User: How does this starting antibody Fv sit on its target, a bacterial DUF2267 domain-containing protein?

Target: MPFPSEYQRATDHFCAFLTEVRDRCGYGSSHQAYTTVQGVFQVFRCRLSLADAIRFAGALPVGMRALFIADWDPDEERLPFIDHAQMNCEVSQLRSEHNFSTRTAIEEVATCLWLHVDREKLEAVLAKLPTAAADFWSPV

Starting design: VH: EVQLLESGGGLVQPGGSLRLSCAASGFKFSLYSMGWVRQAPGKGLEWVSSIKSNGGSTYYADSVKGRFTISRDNSKNTLYLQMNSLRAEDTAVYYCAKSLSRIVPGAFAYWGQGTLVTVSS VL: DIQMTQSPSSLSASVGDRVTITCRASQYVFFASNWYQQKPGKAPKLLIYSATVLRSGVPSRFSGSGSGTDFTLTISSLQPEDFATYYCQQGYSKPLTFGQGTKVEIK

Advisor: Every structure and outcome here is a prediction, with no binding measurements behind it. Numbering runs sequentially along each chain, without an antibody scheme.

Heavy-chain CDR-H3 places Ile103 among the target's Gln42, Val43, Cys46, Leu79, Glu90 and Leu94, a largely helical site. CDR-H1 and other CDR-H3 residues meet an acidic target loop carrying Asp71, Asp73, Glu76 and Glu77. Light-chain Phe31 and Ser50 meet the helix at target Gln86, and light-chain Arg55 forms a salt bridge with Glu77. This design is the first incumbent, the best so far, on which each mutant is built and against which it is judged.

User: Heavy-chain Lys28, in CDR-H1, rests against target Asp73. What does p.Lys28Arg do?

Advisor: Predicted binding is about the same, so lysine stays. Arginine keeps that contact and hydrogen-bonds to the backbone of target Trp72, while light-chain Tyr92 gains contact with target Gln93. Both side chains are long and positive, and probably serve similarly here.

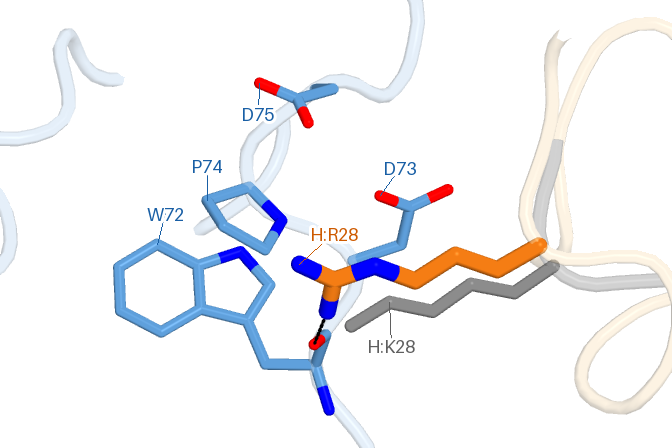
Heavy-chain p.Lys28Arg near target Trp72 and Asp73, with the old side chain gray, the new one orange and target residues blue. Throughout, dashed lines are the polar contacts of just the one model drawn; the text follows the consensus of the predictions, so the two can differ.

User: Light-chain Ser56, in CDR-L2, only grazes target Glu77. How does p.Ser56Leu fare?

Advisor: It comes out level in the prediction and is not kept. Leucine also just brushes Glu77, apparently finding no nonpolar surface to cover.

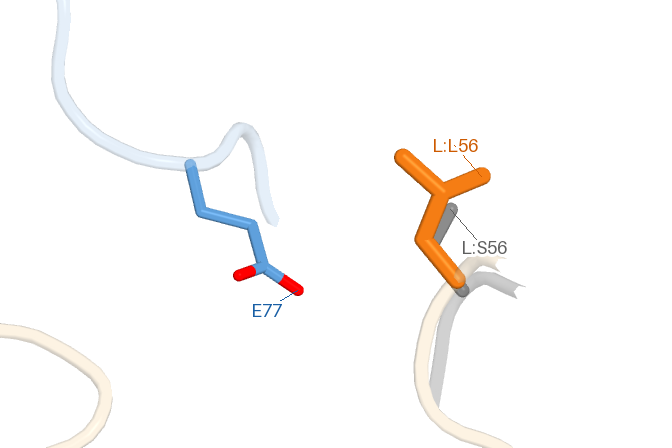
Light-chain p.Ser56Leu beside target Glu77.

User: Heavy-chain Arg102, in CDR-H3, touches target Asp71, hydrogen-bonds to its backbone, bonds through its own backbone to Glu76, and lies near Arg45. What about p.Arg102Gln?

Advisor: This mutant is predicted to bind more tightly and becomes the incumbent. Glutamine gives up some contact with Asp71 but keeps both hydrogen bonds. The likely gain is relief from repulsion: the neutral amide still donates a hydrogen bond without putting positive charge beside the target's Arg45.

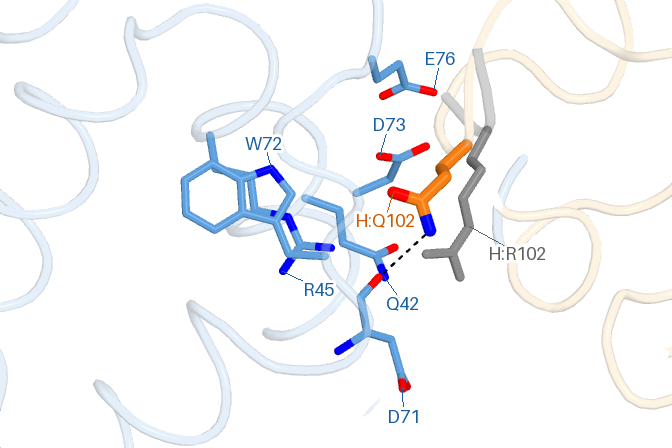
Heavy-chain p.Arg102Gln with target Arg45, Asp71 and Glu76.

User: What happens with heavy-chain p.Lys52Arg, in CDR-H2, where lysine just reaches target Ser96?

Advisor: Predicted binding hardly moves, and the incumbent stands. Arginine forms a hydrogen bond with Ser96, but such a bond may do little more than replace one with water.

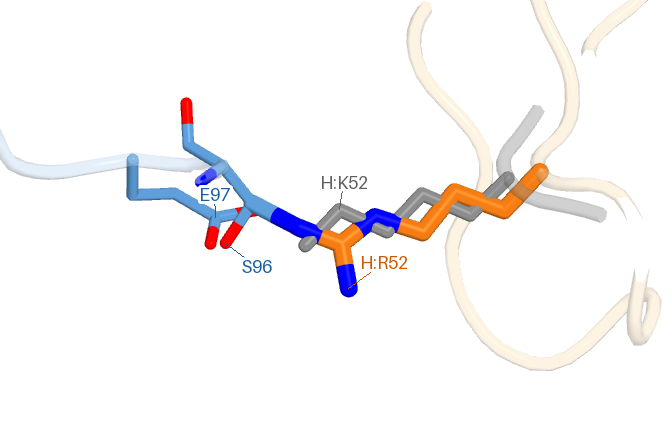
Heavy-chain p.Lys52Arg near target Ser96 and Glu97.

User: Heavy-chain Ile103 lies against target Gln42, Val43, Cys46, Leu79, Glu90 and Leu94. What is the effect of p.Ile103Tyr?

Advisor: It comes out far behind in the prediction and is dropped. Tyrosine retains Gln42, Cys46 and Leu94, loses the others, and reaches target Glu76, hydrogen-bonding to it and to Arg45. Meanwhile heavy-chain Tyr32, Ser101 and Gln102 all lose their contacts with Glu76. The ring seems too large for the site, disrupting its neighbors at a cost the new bonds cannot repay.

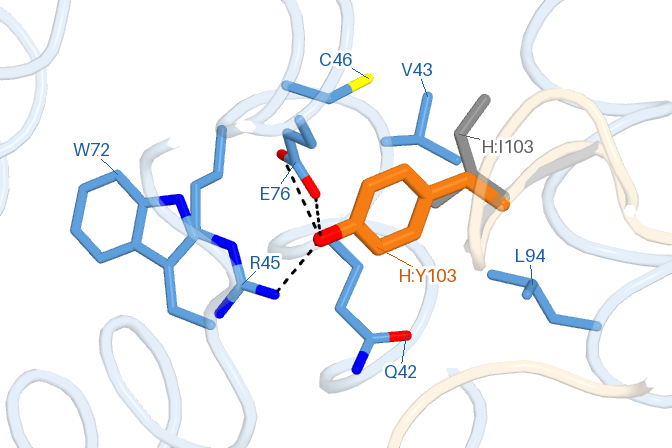
Heavy-chain p.Ile103Tyr among target Gln42, Val43, Arg45, Cys46, Glu76 and Leu94.

User: Light-chain Tyr49, a framework residue, skims target Leu79 and Pro80. What does p.Tyr49Met change?

Advisor: The two are even in the prediction, so tyrosine remains. Methionine only skims Leu79. Heavy-chain Tyr59 gains a hydrogen bond to target Glu97, while heavy-chain Leu100, Ile103 and Tyr110 lose contact with target Leu79, Glu90 and Glu77, respectively. These shifts may cancel, or may each matter little.

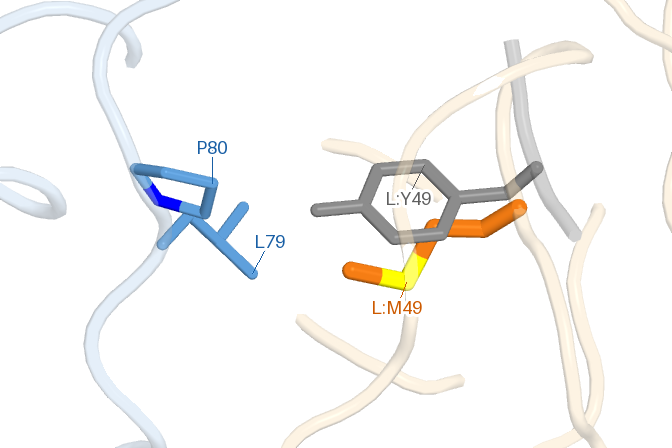
Light-chain p.Tyr49Met beside target Leu79 and Pro80.

User: And light-chain p.Ser93Lys, in CDR-L3, where serine has a glancing contact with target His98?

Advisor: No real change in binding is predicted, and it is set aside. Lysine makes no lasting target contact, so its charge presumably goes unused.

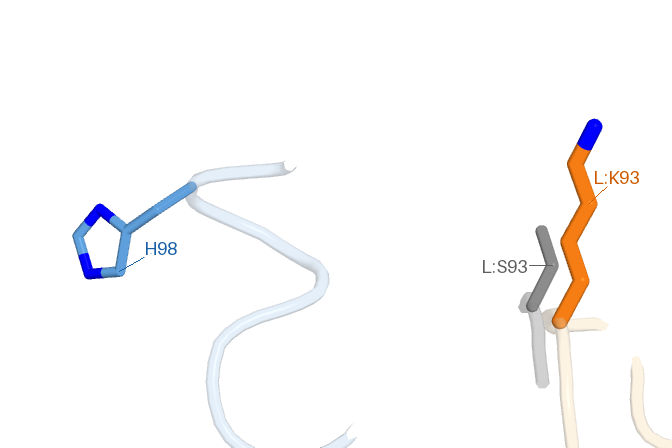
Light-chain p.Ser93Lys near target His98.

User: The incumbent still has heavy-chain Ile103 in its site between target Val43, Cys46, Leu94 and their neighbors. How does p.Ile103Val compare?

Advisor: The mutation is predicted to strengthen binding, and it is carried forward with Gln102. Valine keeps Gln42, Val43, Cys46 and Leu94 while letting go of Leu79 and Glu90. It is branched and nonpolar like isoleucine, but one carbon smaller. Together with the tyrosine result, this suggests a tight site where a compact side chain settles with less strain.

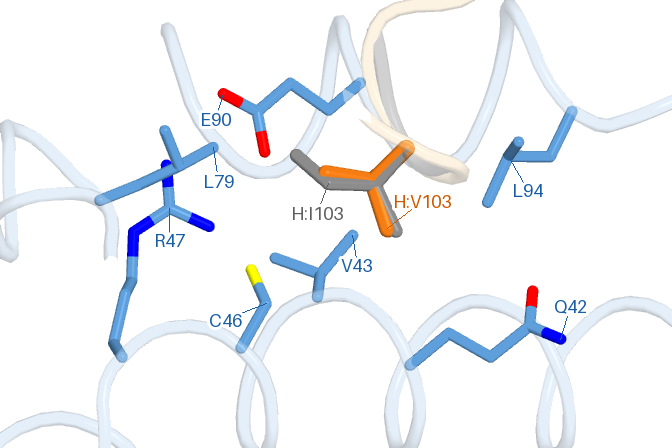
Heavy-chain p.Ile103Val among target Gln42, Val43, Cys46, Leu79, Glu90 and Leu94.

User: Light-chain Val53, in CDR-L2, now sits against target Ile82. What follows from p.Val53Asp?

Advisor: Binding is predicted to be much weaker, so valine stays. Aspartate still touches Ile82, and light-chain Ser56 gains a hydrogen bond to target Glu77. However, light-chain Arg55 and heavy-chain Tyr110 lose their bonds to Glu77, and heavy-chain Leu100 leaves target Leu79. Pressing a charge against a hydrocarbon side chain probably costs it water without offering a partner, unsettling the surrounding interface.

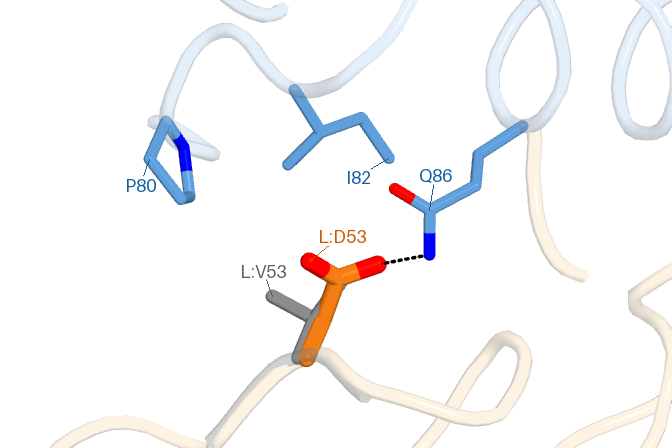
Light-chain p.Val53Asp with target Pro80, Ile82 and Gln86.

User: Heavy-chain Lys28 still leans on target Asp73. What about p.Lys28Thr?

Advisor: The prediction is a draw, and lysine is retained. Threonine makes only faint contact with Asp73. Since lysine, arginine and threonine fare alike, neither length nor positive charge seems important here.

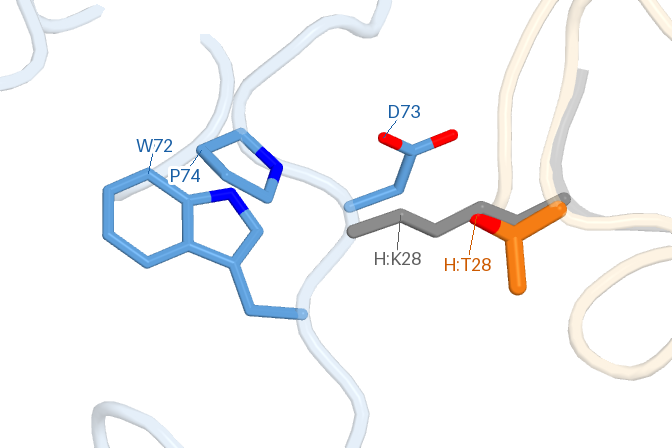
Heavy-chain p.Lys28Thr near target Trp72, Asp73 and Pro74.

User: Heavy-chain Gly106, in CDR-H3, has no stable target contact. What does p.Gly106Leu bring?

Advisor: It leaves predicted binding essentially unchanged and is not adopted. Leucine stays clear of the target too. Light-chain Tyr92 gains contact and a backbone hydrogen bond with target Gln93, while heavy-chain Val104 loses target Glu90, perhaps an even trade.

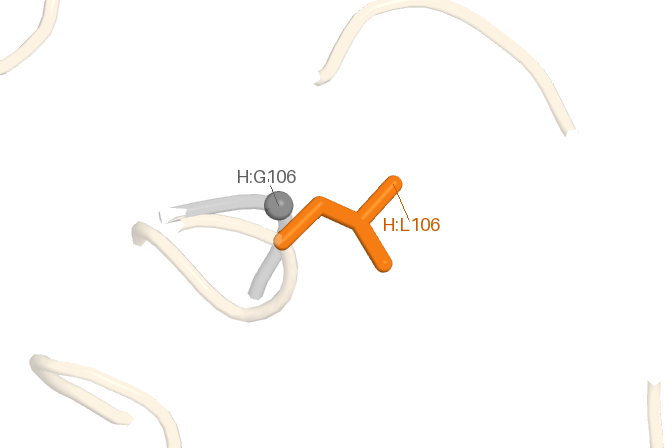
Heavy-chain p.Gly106Leu, with no target residue close enough to be drawn.

User: Heavy-chain Tyr110, in CDR-H3, hydrogen-bonds to target Glu77. How does p.Tyr110Phe do?

Advisor: It is predicted to bind about as well, and the incumbent holds. Without the hydroxyl, the ring merely brushes Glu77, suggesting that this hydrogen bond contributes little by itself.

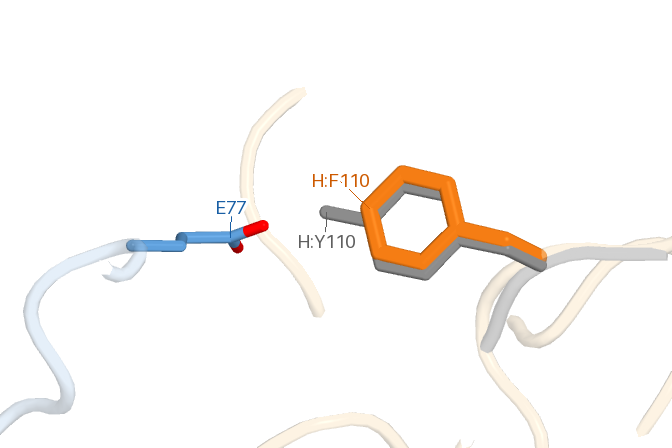
Heavy-chain p.Tyr110Phe beside target Glu77.

User: Light-chain Phe30, in CDR-L1, contacts the target's Cys89 and Arg103. What is predicted for p.Phe30Asp?

Advisor: This mutant comes out ahead in the prediction and takes over as incumbent. Aspartate keeps the Cys89 contact and loses the one with Arg103. A negative charge may suit the neighborhood of that arginine, but no salt bridge appears, so the contacts leave the gain unexplained.

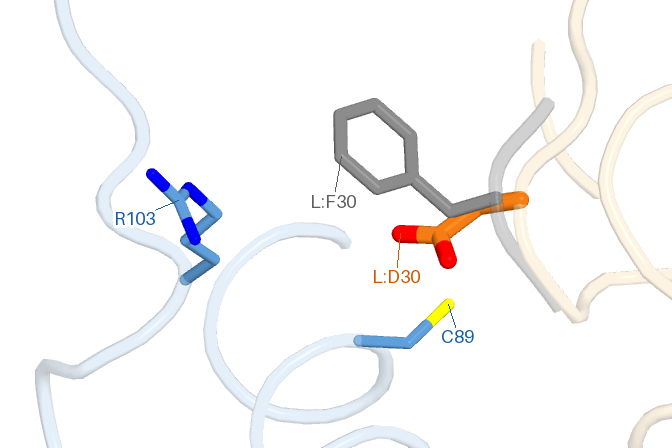
Light-chain p.Phe30Asp with target Cys89 and Arg103.

User: Heavy-chain Ser101, in CDR-H3, nestles against target Glu76. What does p.Ser101Ala do?

Advisor: It neither improves nor impairs predicted binding appreciably, so serine stays. Alanine lightly touches target Glu76 and Leu79, and light-chain Arg55 loses its salt bridge with Glu77. Neither the hydroxyl nor that bridge appears essential.

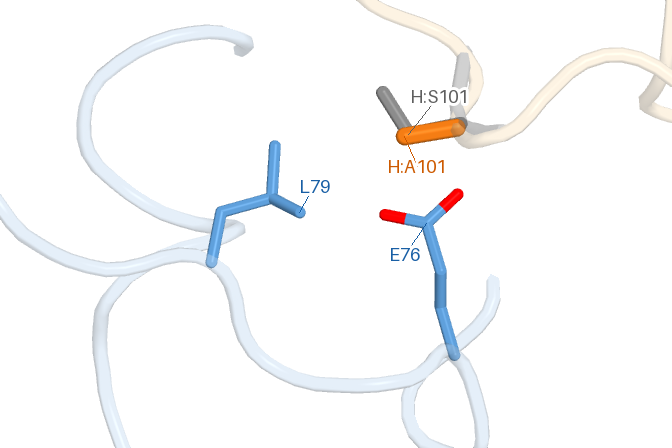
Heavy-chain p.Ser101Ala near target Glu76 and Leu79.

User: Which design is best overall?

Advisor: The one combining heavy-chain p.Arg102Gln and p.Ile103Val with light-chain p.Phe30Asp. It is predicted to bind far more tightly than the starting design, with a confidently modelled interface.

Final design: VH: EVQLLESGGGLVQPGGSLRLSCAASGFKFSLYSMGWVRQAPGKGLEWVSSIKSNGGSTYYADSVKGRFTISRDNSKNTLYLQMNSLRAEDTAVYYCAKSLSQVVPGAFAYWGQGTLVTVSS VL: DIQMTQSPSSLSASVGDRVTITCRASQYVDFASNWYQQKPGKAPKLLIYSATVLRSGVPSRFSGSGSGTDFTLTISSLQPEDFATYYCQQGYSKPLTFGQGTKVEIK

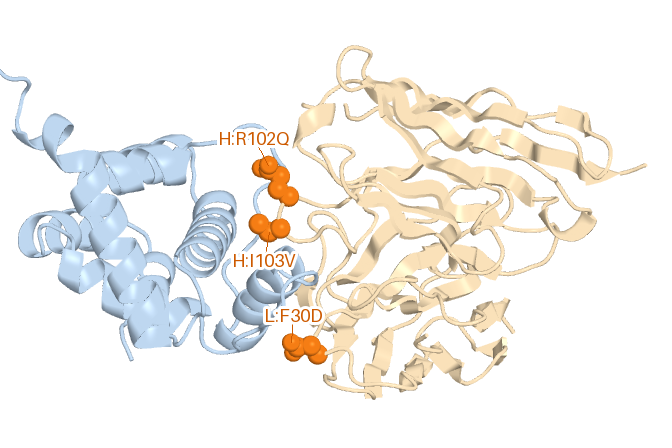
The whole final complex, with the target pale blue, the binder pale orange and side chains that differ from the start shown as orange spheres.

User: What does this target want from a binder?

Advisor: The predictions favor a compact nonpolar residue at heavy-chain 103, with valine fitting against target Gln42, Val43, Cys46 and Leu94. Beside it, they favor neutral glutamine at heavy-chain 102, hydrogen-bonding to the acidic loop without repelling Arg45. In the light chain, they favor nonpolar valine at 53 against target Ile82, and aspartate over phenylalanine at 30, near Cys89.

Heavy-chain Tyr32 on target Asp73 and Glu76, and light-chain Phe31 and Ser50 around target Gln86, also support the modelled interface, though no mutation tests them. The substitutions tried at heavy-chain 28, 52, 101, 106 and 110 and light-chain 49, 56 and 93 make little predicted difference, even when they add hydrogen bonds. The predictions argue against a bulky ring at heavy-chain 103, a positive charge beside target Arg45, and an acidic side chain against target Ile82.